The target was a putative bacilliredoxin of the YphP/YqiW family from Chitinophaga dinghuensis. Its site combined a stretch of strand rich in hydrophobic residues with neighbouring loops and helices that carried several charges. The binder was a helical miniprotein of 91 residues. All complexes described here were modelled, and every binding outcome is a prediction drawn from those models, not a measurement.

Target sequence: MPYSPLLIKPFKDELTSIGVKELLTPEDVDKALDQPGTTLVVVNSVCGCAAGIARPAVRKLLDDESGHKPDRIVTVFAGQELEATARFRQHIADIPPSSPSFALFKDKELIYFIPKHRIESRDANAVASDLLSVFEEYA

Starting binder sequence: HPLTPEEAREKLRRLIRLYIYAFGGRSNSSRRETHRIIRRLREIQSERLSRERSIITLRQLIRELERYGSEEVREILRLARELLRYYESQQ

Folding the sequences together gives this model.
Amino acid sequence: MPYSPLLIKPFKDELTSIGVKELLTPEDVDKALDQPGTTLVVVNSVCGCAAGIARPAVRKLLDDESGHKPDRIVTVFAGQELEATARFRQHIADIPPSSPSFALFKDKELIYFIPKHRIESRDANAVASDLLSVFEEYA
Amino acid sequence: HPLTPEEAREKLRRLIRLYIYAFGGRSNSSRRETHRIIRRLREIQSERLSRERSIITLRQLIRELERYGSEEVREILRLARELLRYYESQQ
């Protein structure tokens, strides 16, 4: 186990407490990405920009009352859930590994991606706004 | 050697993913144009565009990306030029 479960629990809870479903196995990843409609994948991590930007951005987009949201939001924890994360990255093998990151799928195809360097250079509001714009475009 | 249809489909999928990676999360002023380009490339991928419109789209993409002098668009340009040749050869 890469990290103590006690160390990781708060970082997972930030997303699970607001309704984001964790993908814990390769099978969880395959099932989630095999769904019709839109799926946002949040690659979670212990990184400071995950804590300060990526996870807060998820809360902001979920709190948005304007209503354009993906059909599902799911997460894998890079550096902790090793097999699930590796399986997710196999689905987007052409994309360099990046954590934290956001990947949006529509009908099993990747349609948007925000890498770590485009998270850490912005703030949570900007990242949430970016994602909300994509949801509206592909609604 | 000339691309097969399957090789062209795989290169287009790779082109779209690299474009998404290179341009996702850029400035707000370019965000809508980025989404428009992704949508048009996916229309080529799903065969919703004619051969002629696919050629026009790829030429426009190449023209836009040639303005960038950066390493991050270099592979996208290579794939786009290869795909353009493929579609031009299809008659």
């Amino acid at each position: 186990m890469p990290y103590s479960p006690l160390l990781i629990k708060p970082f997972k809870d930030e997303l699970t407490s607001i309704g984001v479903k964790e993908l814990l196995t390769p099978e969880d990843v395959d099932k989630a990405l095999d769904q019709p409609g839109t799926t946002l994948v949040v690659v979670n991590s212990v990184c400071g920009c995950a804590a300060g930007i990526a996870r807060p951005a998820v809360r902001k987009l979920l709190d948005d009352e304007s209503g354009h949201k993906p059909d599902r939001i799911v997460t894998v924890f890079a550096g902790q859930e090793l097999e699930a994360t590796a399986r997710f990255r196999q689905h987007i093998a052409d994309i360099p590994p990046s954590s934290p990151s956001f990947a949006l799928f529509k009908d099993k195809e990747l349609i948007y991606f925000i890498p770590k360097h485009r998270i850490e250079s912005r703030d949570a509001n900007a990242v949430a706004s970016d994602l909300l714009s994509v949801f509206e475009e592909y609604a | 050697h000339p691309l097969t249809p399957e090789e062209a489909r795989e290169k287009l999928r790779r082109l779209i993913r690299l474009y998404i990676y290179a341009f996702g999360g850029r400035s707000n002023s370019s965000r809508r144009e980025t989404h428009r380009i992704i949508r048009r490339l996916r229309e080529i991928q799903s065969e919703r565009l004619s051969r002629e419109r696919s050629i026009i789209t790829l030429r426009q993409l190449i023209r836009e990306l040639e303005r960038y002098g950066s390493e991050e668009v270099r592979e996208i340009l290579r794939l786009a030029r290869e795909l353009l040749r493929y579609y031009e050869s299809q008659q």

At the start, the binder's helix 1 lay against the target's strand, E109 to I114, and the loop containing D94. The binder loop that followed ran past the target's Y112 and R118, and helix 2 faced the target helix bearing D130, V134 and E137. Each variant added a single mutation to the working design, meaning the best design up to that point, and was compared with it.

## Variant 1: I38L

Mutant I38L was classified as neutral for predicted affinity. In helix 2, isoleucine had only grazed the target's I111, Y112 and Y138, and leucine grazed just I111. The binder's R42 gained hydrogen bonds to the I111 backbone and Y138, with no evident benefit. Either isomer seemed adequate for such light contact, and the starting design was kept.

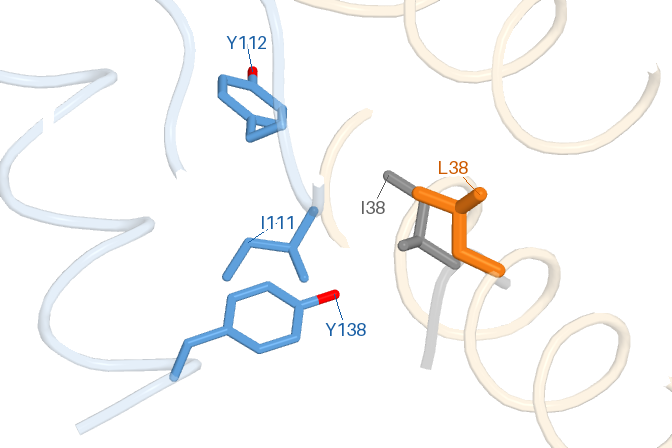
The I38L site with target residues I111, Y112 and Y138, showing the old side chain in gray, the new one in orange and the target's residues in blue. The close-ups each come from a single predicted structure, whose polar contacts are dashed; some don't hold up in repeat predictions, and the text doesn't count them.

## Variant 2: T34M

T34M was worth a look, because it improved predicted binding. Threonine at this helix 2 position had made no lasting contact, whereas methionine packed against the target's Y112. A longer, nonpolar side chain probably reached aromatic surface that threonine could not. The binder's R42 also gained a salt bridge with the target's E109. This variant became the working design.

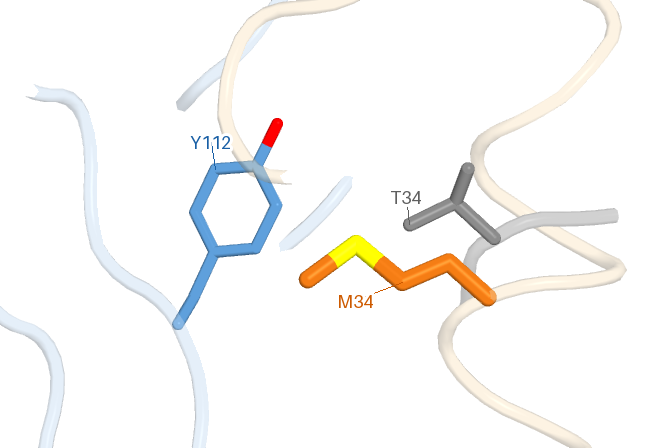
The T34M mutation beside the target's Y112.

## Variant 3: G25E

Variant G25E behaved as a compromised binder in the model. The loop glycine had hydrogen-bonded through its backbone to the target's Y112, but glutamate merely brushed Y112 and R118. The backbone bond from the binder's A22 to R118 also disappeared, and contacts around the target's D94 were rearranged. Adding a side chain may have unseated the loop, and G25 was retained.

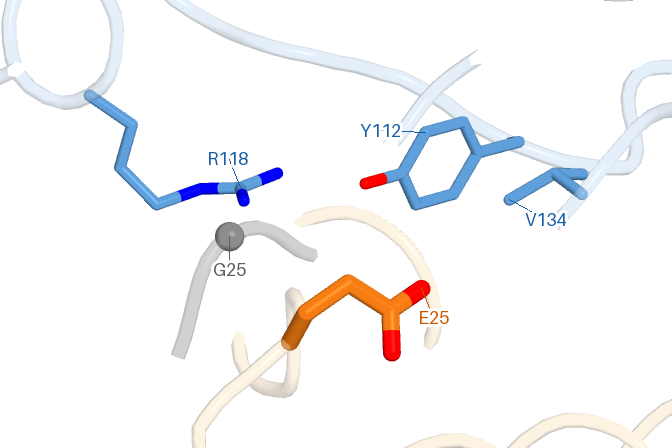
G25E with the target's Y112, R118 and V134, with the old binder superimposed on the new pose.

## Variant 4: R39K

For R39K, the computed classification was affinity-neutral. Arginine in helix 2 had formed a salt bridge with the target's E137, while lysine kept the charge but found no stable partner. The bridge apparently contributed little, as is common for ion pairs exposed to water. The working design was unchanged.

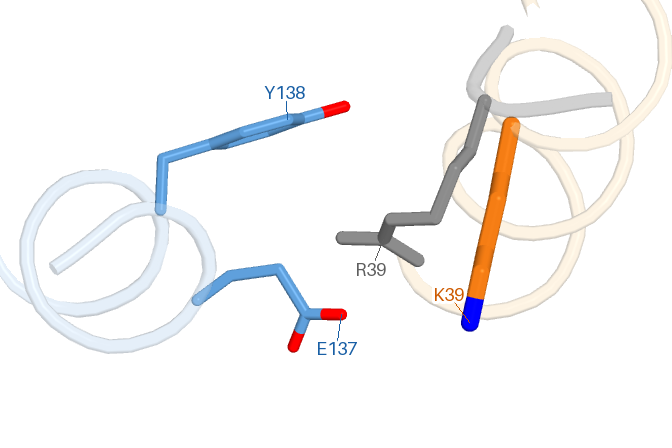
R39K near the target's E137 and Y138.

## Variant 5: M34L

M34L merited a look, because it left predicted binding where it was. Leucine packed against the target's Y112 just as methionine had. This suggested that the position needed a nonpolar side chain of sufficient reach, with no special requirement for sulfur. Methionine stayed in the working design.

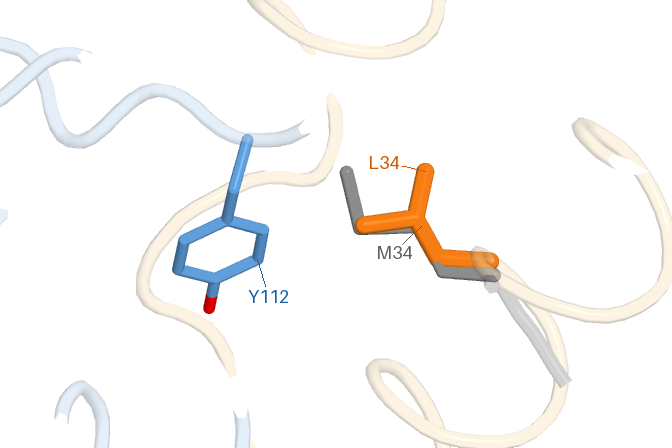
M34L alongside the target's Y112.

## Variant 6: R17G

Variant R17G was modelled as a binder equivalent to the working design. Arginine in helix 1 had hydrogen-bonded to the backbone of the target's H91 and packed on I92, D94 and I95; glycine hardly reached D94 and I95. The binder's R14 also lost its hold on D94, while its R13 gained packing on D94 and its Y21 on H117. Those gains may have compensated, although the contacts did not clearly explain such tolerance. R17 was kept.

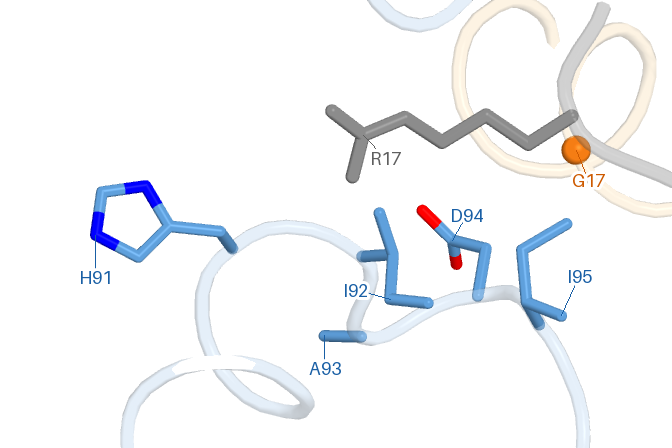
R17G opposite the target's H91, I92, A93, D94 and I95.

## Variant 7: G25L

Mutant G25L was classed as strongly affinity-reducing in the prediction. Leucine packed on the target's I114, R118 and D130, but glycine's backbone hydrogen bond to Y112 was lost, and the binder's R26 moved off R118. As with glutamate, the side chain seemed to disturb the seating of the loop, and the new packing did not repay that cost. The mutation was discarded.

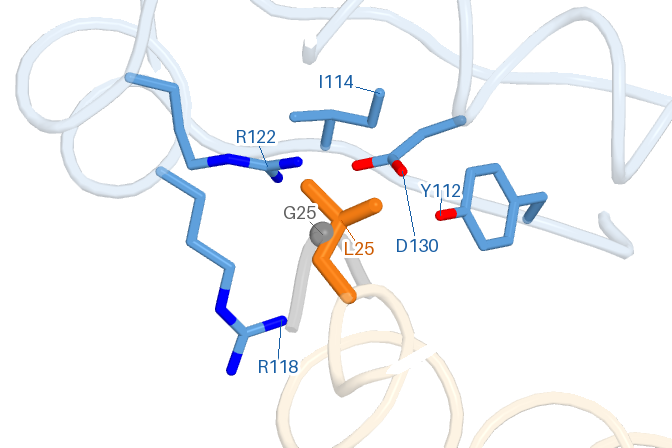
G25L among the target's Y112, I114, R118, R122 and D130.

## Variant 8: R39I

R39I deserved a look, because it did not move predicted binding. Isoleucine gave up arginine's salt bridge with the target's E137 and made no persistent contact of its own. Nearby, the binder's R31 replaced H35 in packing on the target's Y112. Together with the lysine result, this implied that neither the bridge nor the charge was essential. R39 remained.

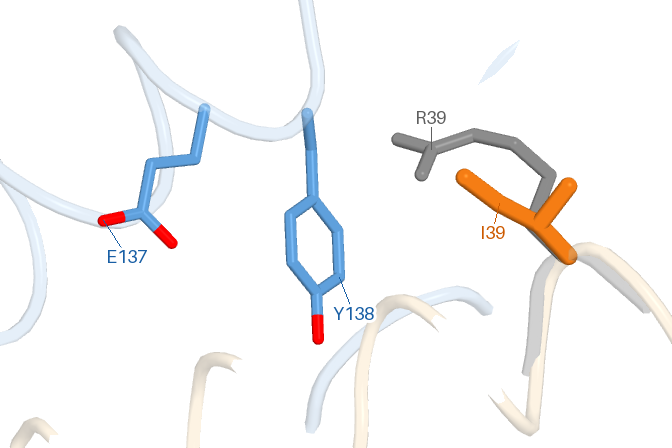
R39I with the target's E137 and Y138.

## Variant 9: G24E

Variant G24E behaved as a severely compromised binder in the model. This loop glycine had made a backbone hydrogen bond to the target's R118. Glutamate lost it, pressed against Y112, F113 and I114, and brought its negative charge close to D130. The bond from the binder's G25 to Y112 also went, along with some helix 1 contacts to D94 and I95. Crowding probably displaced the loop, with repulsion perhaps adding to the penalty, and G24 was kept.

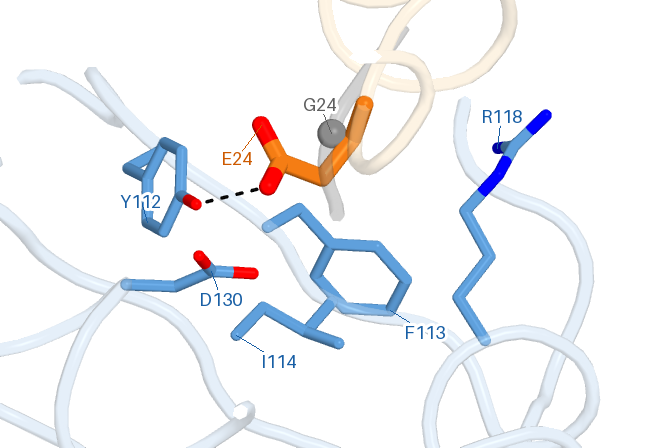
G24E amid the target's Y112, F113, I114, R118 and D130.

## Variant 10: I20V

The predicted classification for I20V was affinity-reducing. Isoleucine in helix 1 had packed along the target's L110, I111, Y112 and F113. Valine touched the same residues but, being a carbon smaller, presumably filled the space less well. The binder's R42 also traded its salt bridge with E109 and its bond to the L110 backbone for packing on I111. The working design retained I20.

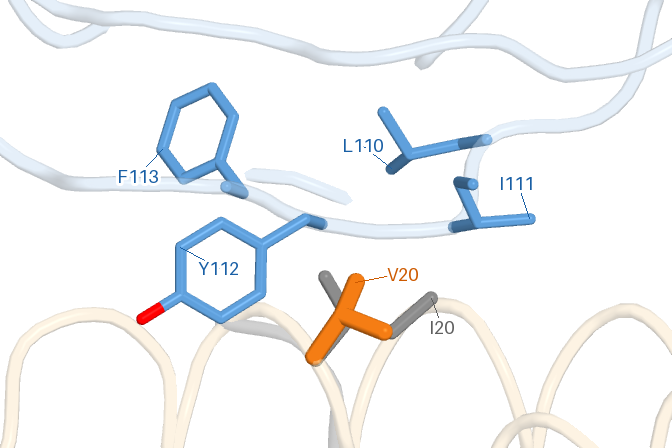
I20V against the target's L110, I111, Y112 and F113.

## Variant 11: G25Y

G25Y was worth examining, because it impaired predicted binding. Tyrosine packed on the target's I114, R118, R122 and D130, and hydrogen-bonded to R122, D130 and the R118 backbone. However, the backbone bond to Y112 passed from binder position 25 to G24, which lost its own bond to R118. The polar contacts may explain why tyrosine cost less than leucine, but the original loop arrangement still appeared preferable, so glycine stayed.

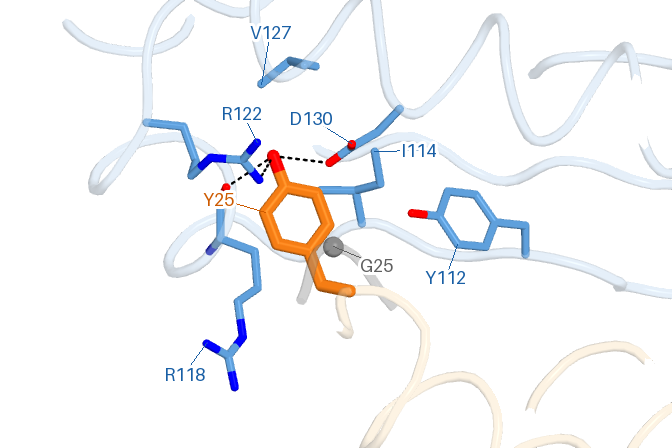
G25Y with the target's Y112, I114, R118, R122, V127 and D130.

## Variant 12: G24M

Variant G24M was predicted to be a much poorer binder. Methionine preserved the backbone bond to the target's R118 and packed on Y112 and F113, yet the binder's G25 again lost its bond to Y112. Since an uncharged residue also did great harm, charge alone could not account for the glutamate result. More likely, the position lacked room for a large side chain or needed glycine's backbone freedom. The mutation was dropped.

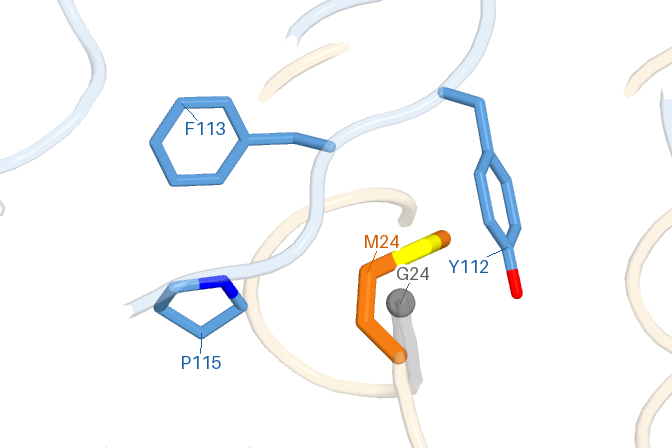
G24M beside the target's Y112, F113 and P115.

## Variant 13: P2I

Mutant P2I fell in the affinity-neutral class of predictions. Neither proline nor isoleucine, in the loop at the binder's N-terminus, made a sustained contact with the target. The position was presumably too remote to matter, and the working design stood.

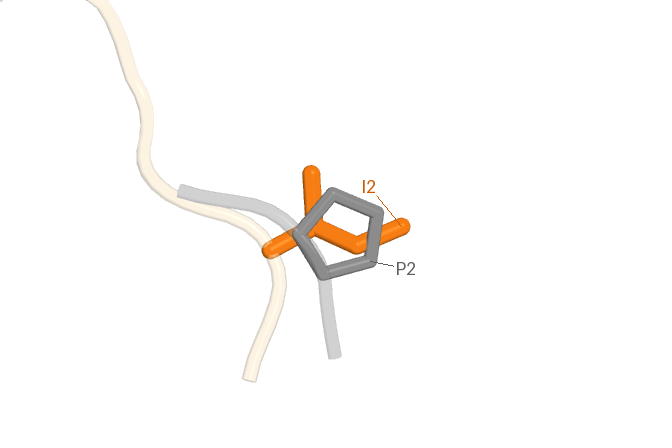
The P2I site, with no target residue close enough to be drawn.

## Variant 14: H35R

H35R was of interest, because it made no real difference to predicted binding. Histidine in helix 2 had packed on the target's Y112, V134, E137 and Y138 and hydrogen-bonded to Y138. Arginine kept the packing on E137 and Y138 and formed a salt bridge with E137. The binder's R31 gained packing on Y112 and its own bridge to E137. Gains and losses seemed to balance, and H35 was retained.

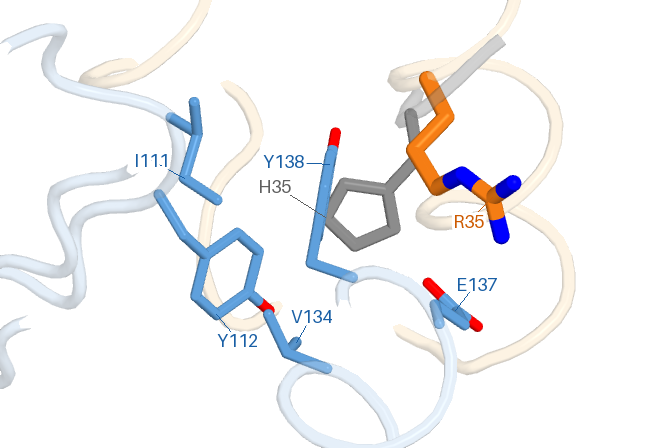
H35R with the target's I111, Y112, V134, E137 and Y138.

## Variant 15: R32M

Variant R32M matched the working design in modelled binding. Although it lay in helix 2 beside the contacting R31, neither arginine nor methionine engaged the target consistently. A nonpolar side chain apparently offered nothing without a surface to pack against, and it was not adopted.

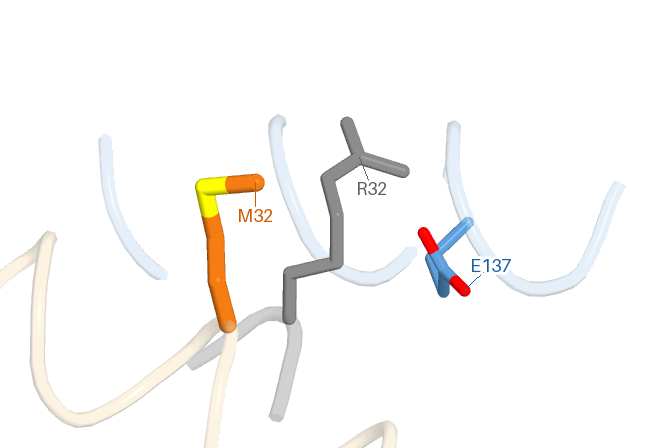
R32M and the target's E137.

## Variant 16: R13M

R13M was classified as affinity-neutral by prediction. Arginine in helix 1 had formed a salt bridge with the target's D94, and methionine made no regular contact. Elsewhere, the binder's R31 gained packing on Y112. The binder's R14 also paired with D94, which may have made the lost bridge redundant. R13 was kept.

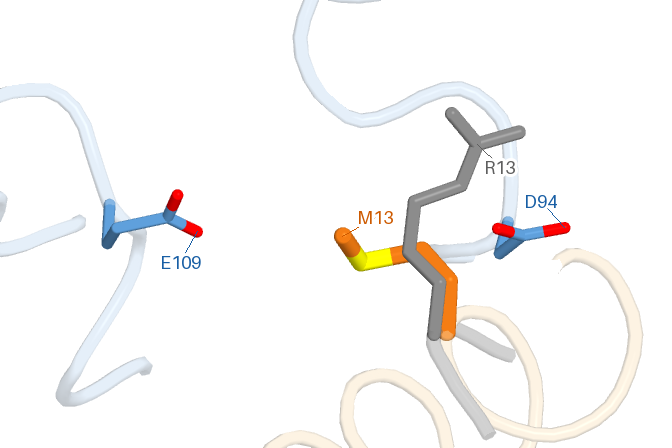
R13M near the target's D94 and E109.

## Variant 17: R13P

R13P was worth a look, because predicted binding held steady. Like methionine, proline lost the salt bridge to the target's D94 and supplied nothing in its place, again suggesting that the bridge was dispensable. Proline usually destabilizes a helix, however, so this outcome was no assurance that the binder would fold equally well. It was not carried forward.

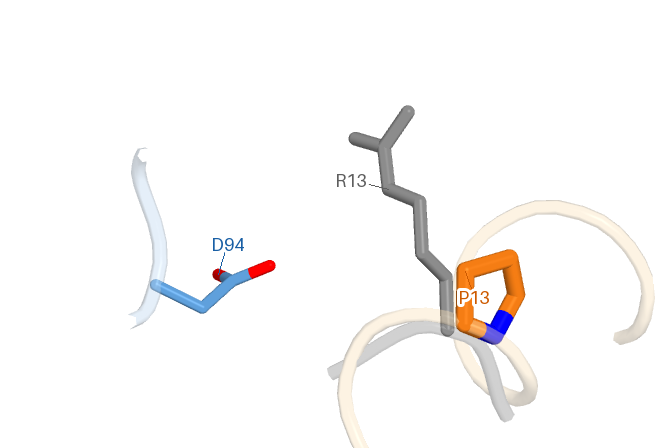
R13P facing the target's D94.

## Variant 18: R42Y

Variant R42Y behaved as an improved binder in the model. Arginine in helix 2 had made a salt bridge with the target's E109 and a hydrogen bond to the L110 backbone. Tyrosine gave up the bridge, kept a bond to that backbone, and packed on both E109 and L110. The binder's R39 also gained a bond to the E137 backbone. A rigid ring with a hydroxyl probably suited this stretch of strand better than a flexible, charged chain. The mutation entered the working design.

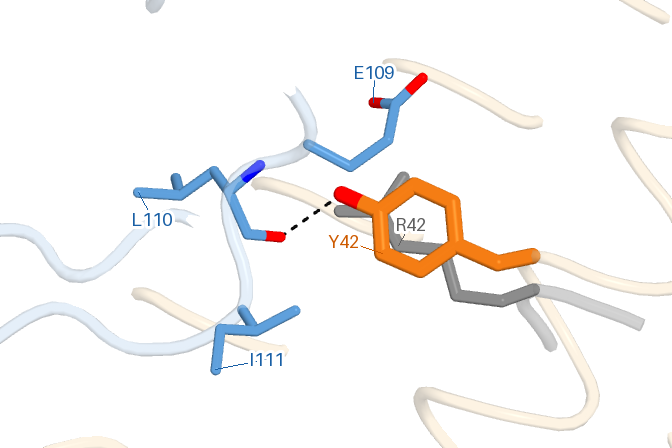
R42Y against the target's E109, L110 and I111.

## The resulting design

The best design overall carried T34M and R42Y. It was predicted to bind far better than the starting design, and its interface was modelled with confidence.

Final binder sequence: HPLTPEEAREKLRRLIRLYIYAFGGRSNSSRREMHRIIRRLYEIQSERLSRERSIITLRQLIRELERYGSEEVREILRLARELLRYYESQQ

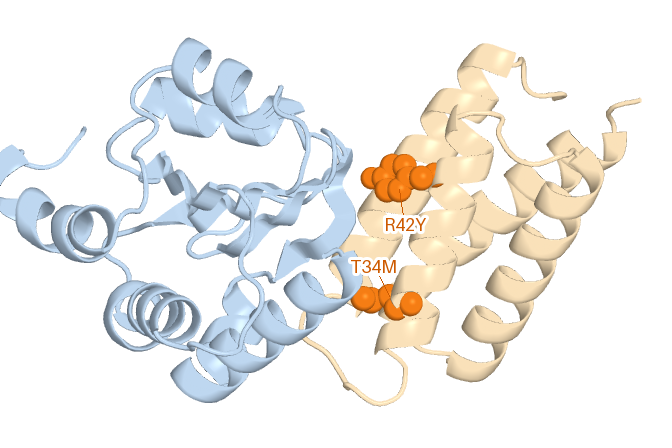
The whole final complex, with the target in pale blue, the binder in pale orange and the side chains that differ from the start as orange spheres.

## What the target asked of a binder

The predictions favored close packing along the target's strand from E109 to F113. At binder position 20, isoleucine was preferred to the smaller valine. Position 34 needed a nonpolar side chain able to reach Y112, either methionine or leucine, and position 42 did better with tyrosine, which combined packing with a hydrogen bond to the L110 backbone. The binder's Y21 covered the target's I95, P96, F113 and P115, but its importance was never tested.

The predictions also favored glycine at binder positions 24 and 25, whose backbone bonded to the target's R118 and Y112, respectively. Every replacement tried there lowered computed binding, even those that added contacts, so large side chains in this part of the loop were the main thing to avoid.

The surrounding positions were more permissive. The binder's arginines at 13, 17 and 39 could each be replaced with little predicted effect, position 35 accepted histidine or arginine, and position 38 accepted isoleucine or leucine. Overall, the models favored a closely seated glycine loop and well-fitted nonpolar or aromatic side chains on the strand over additional salt bridges at the rim.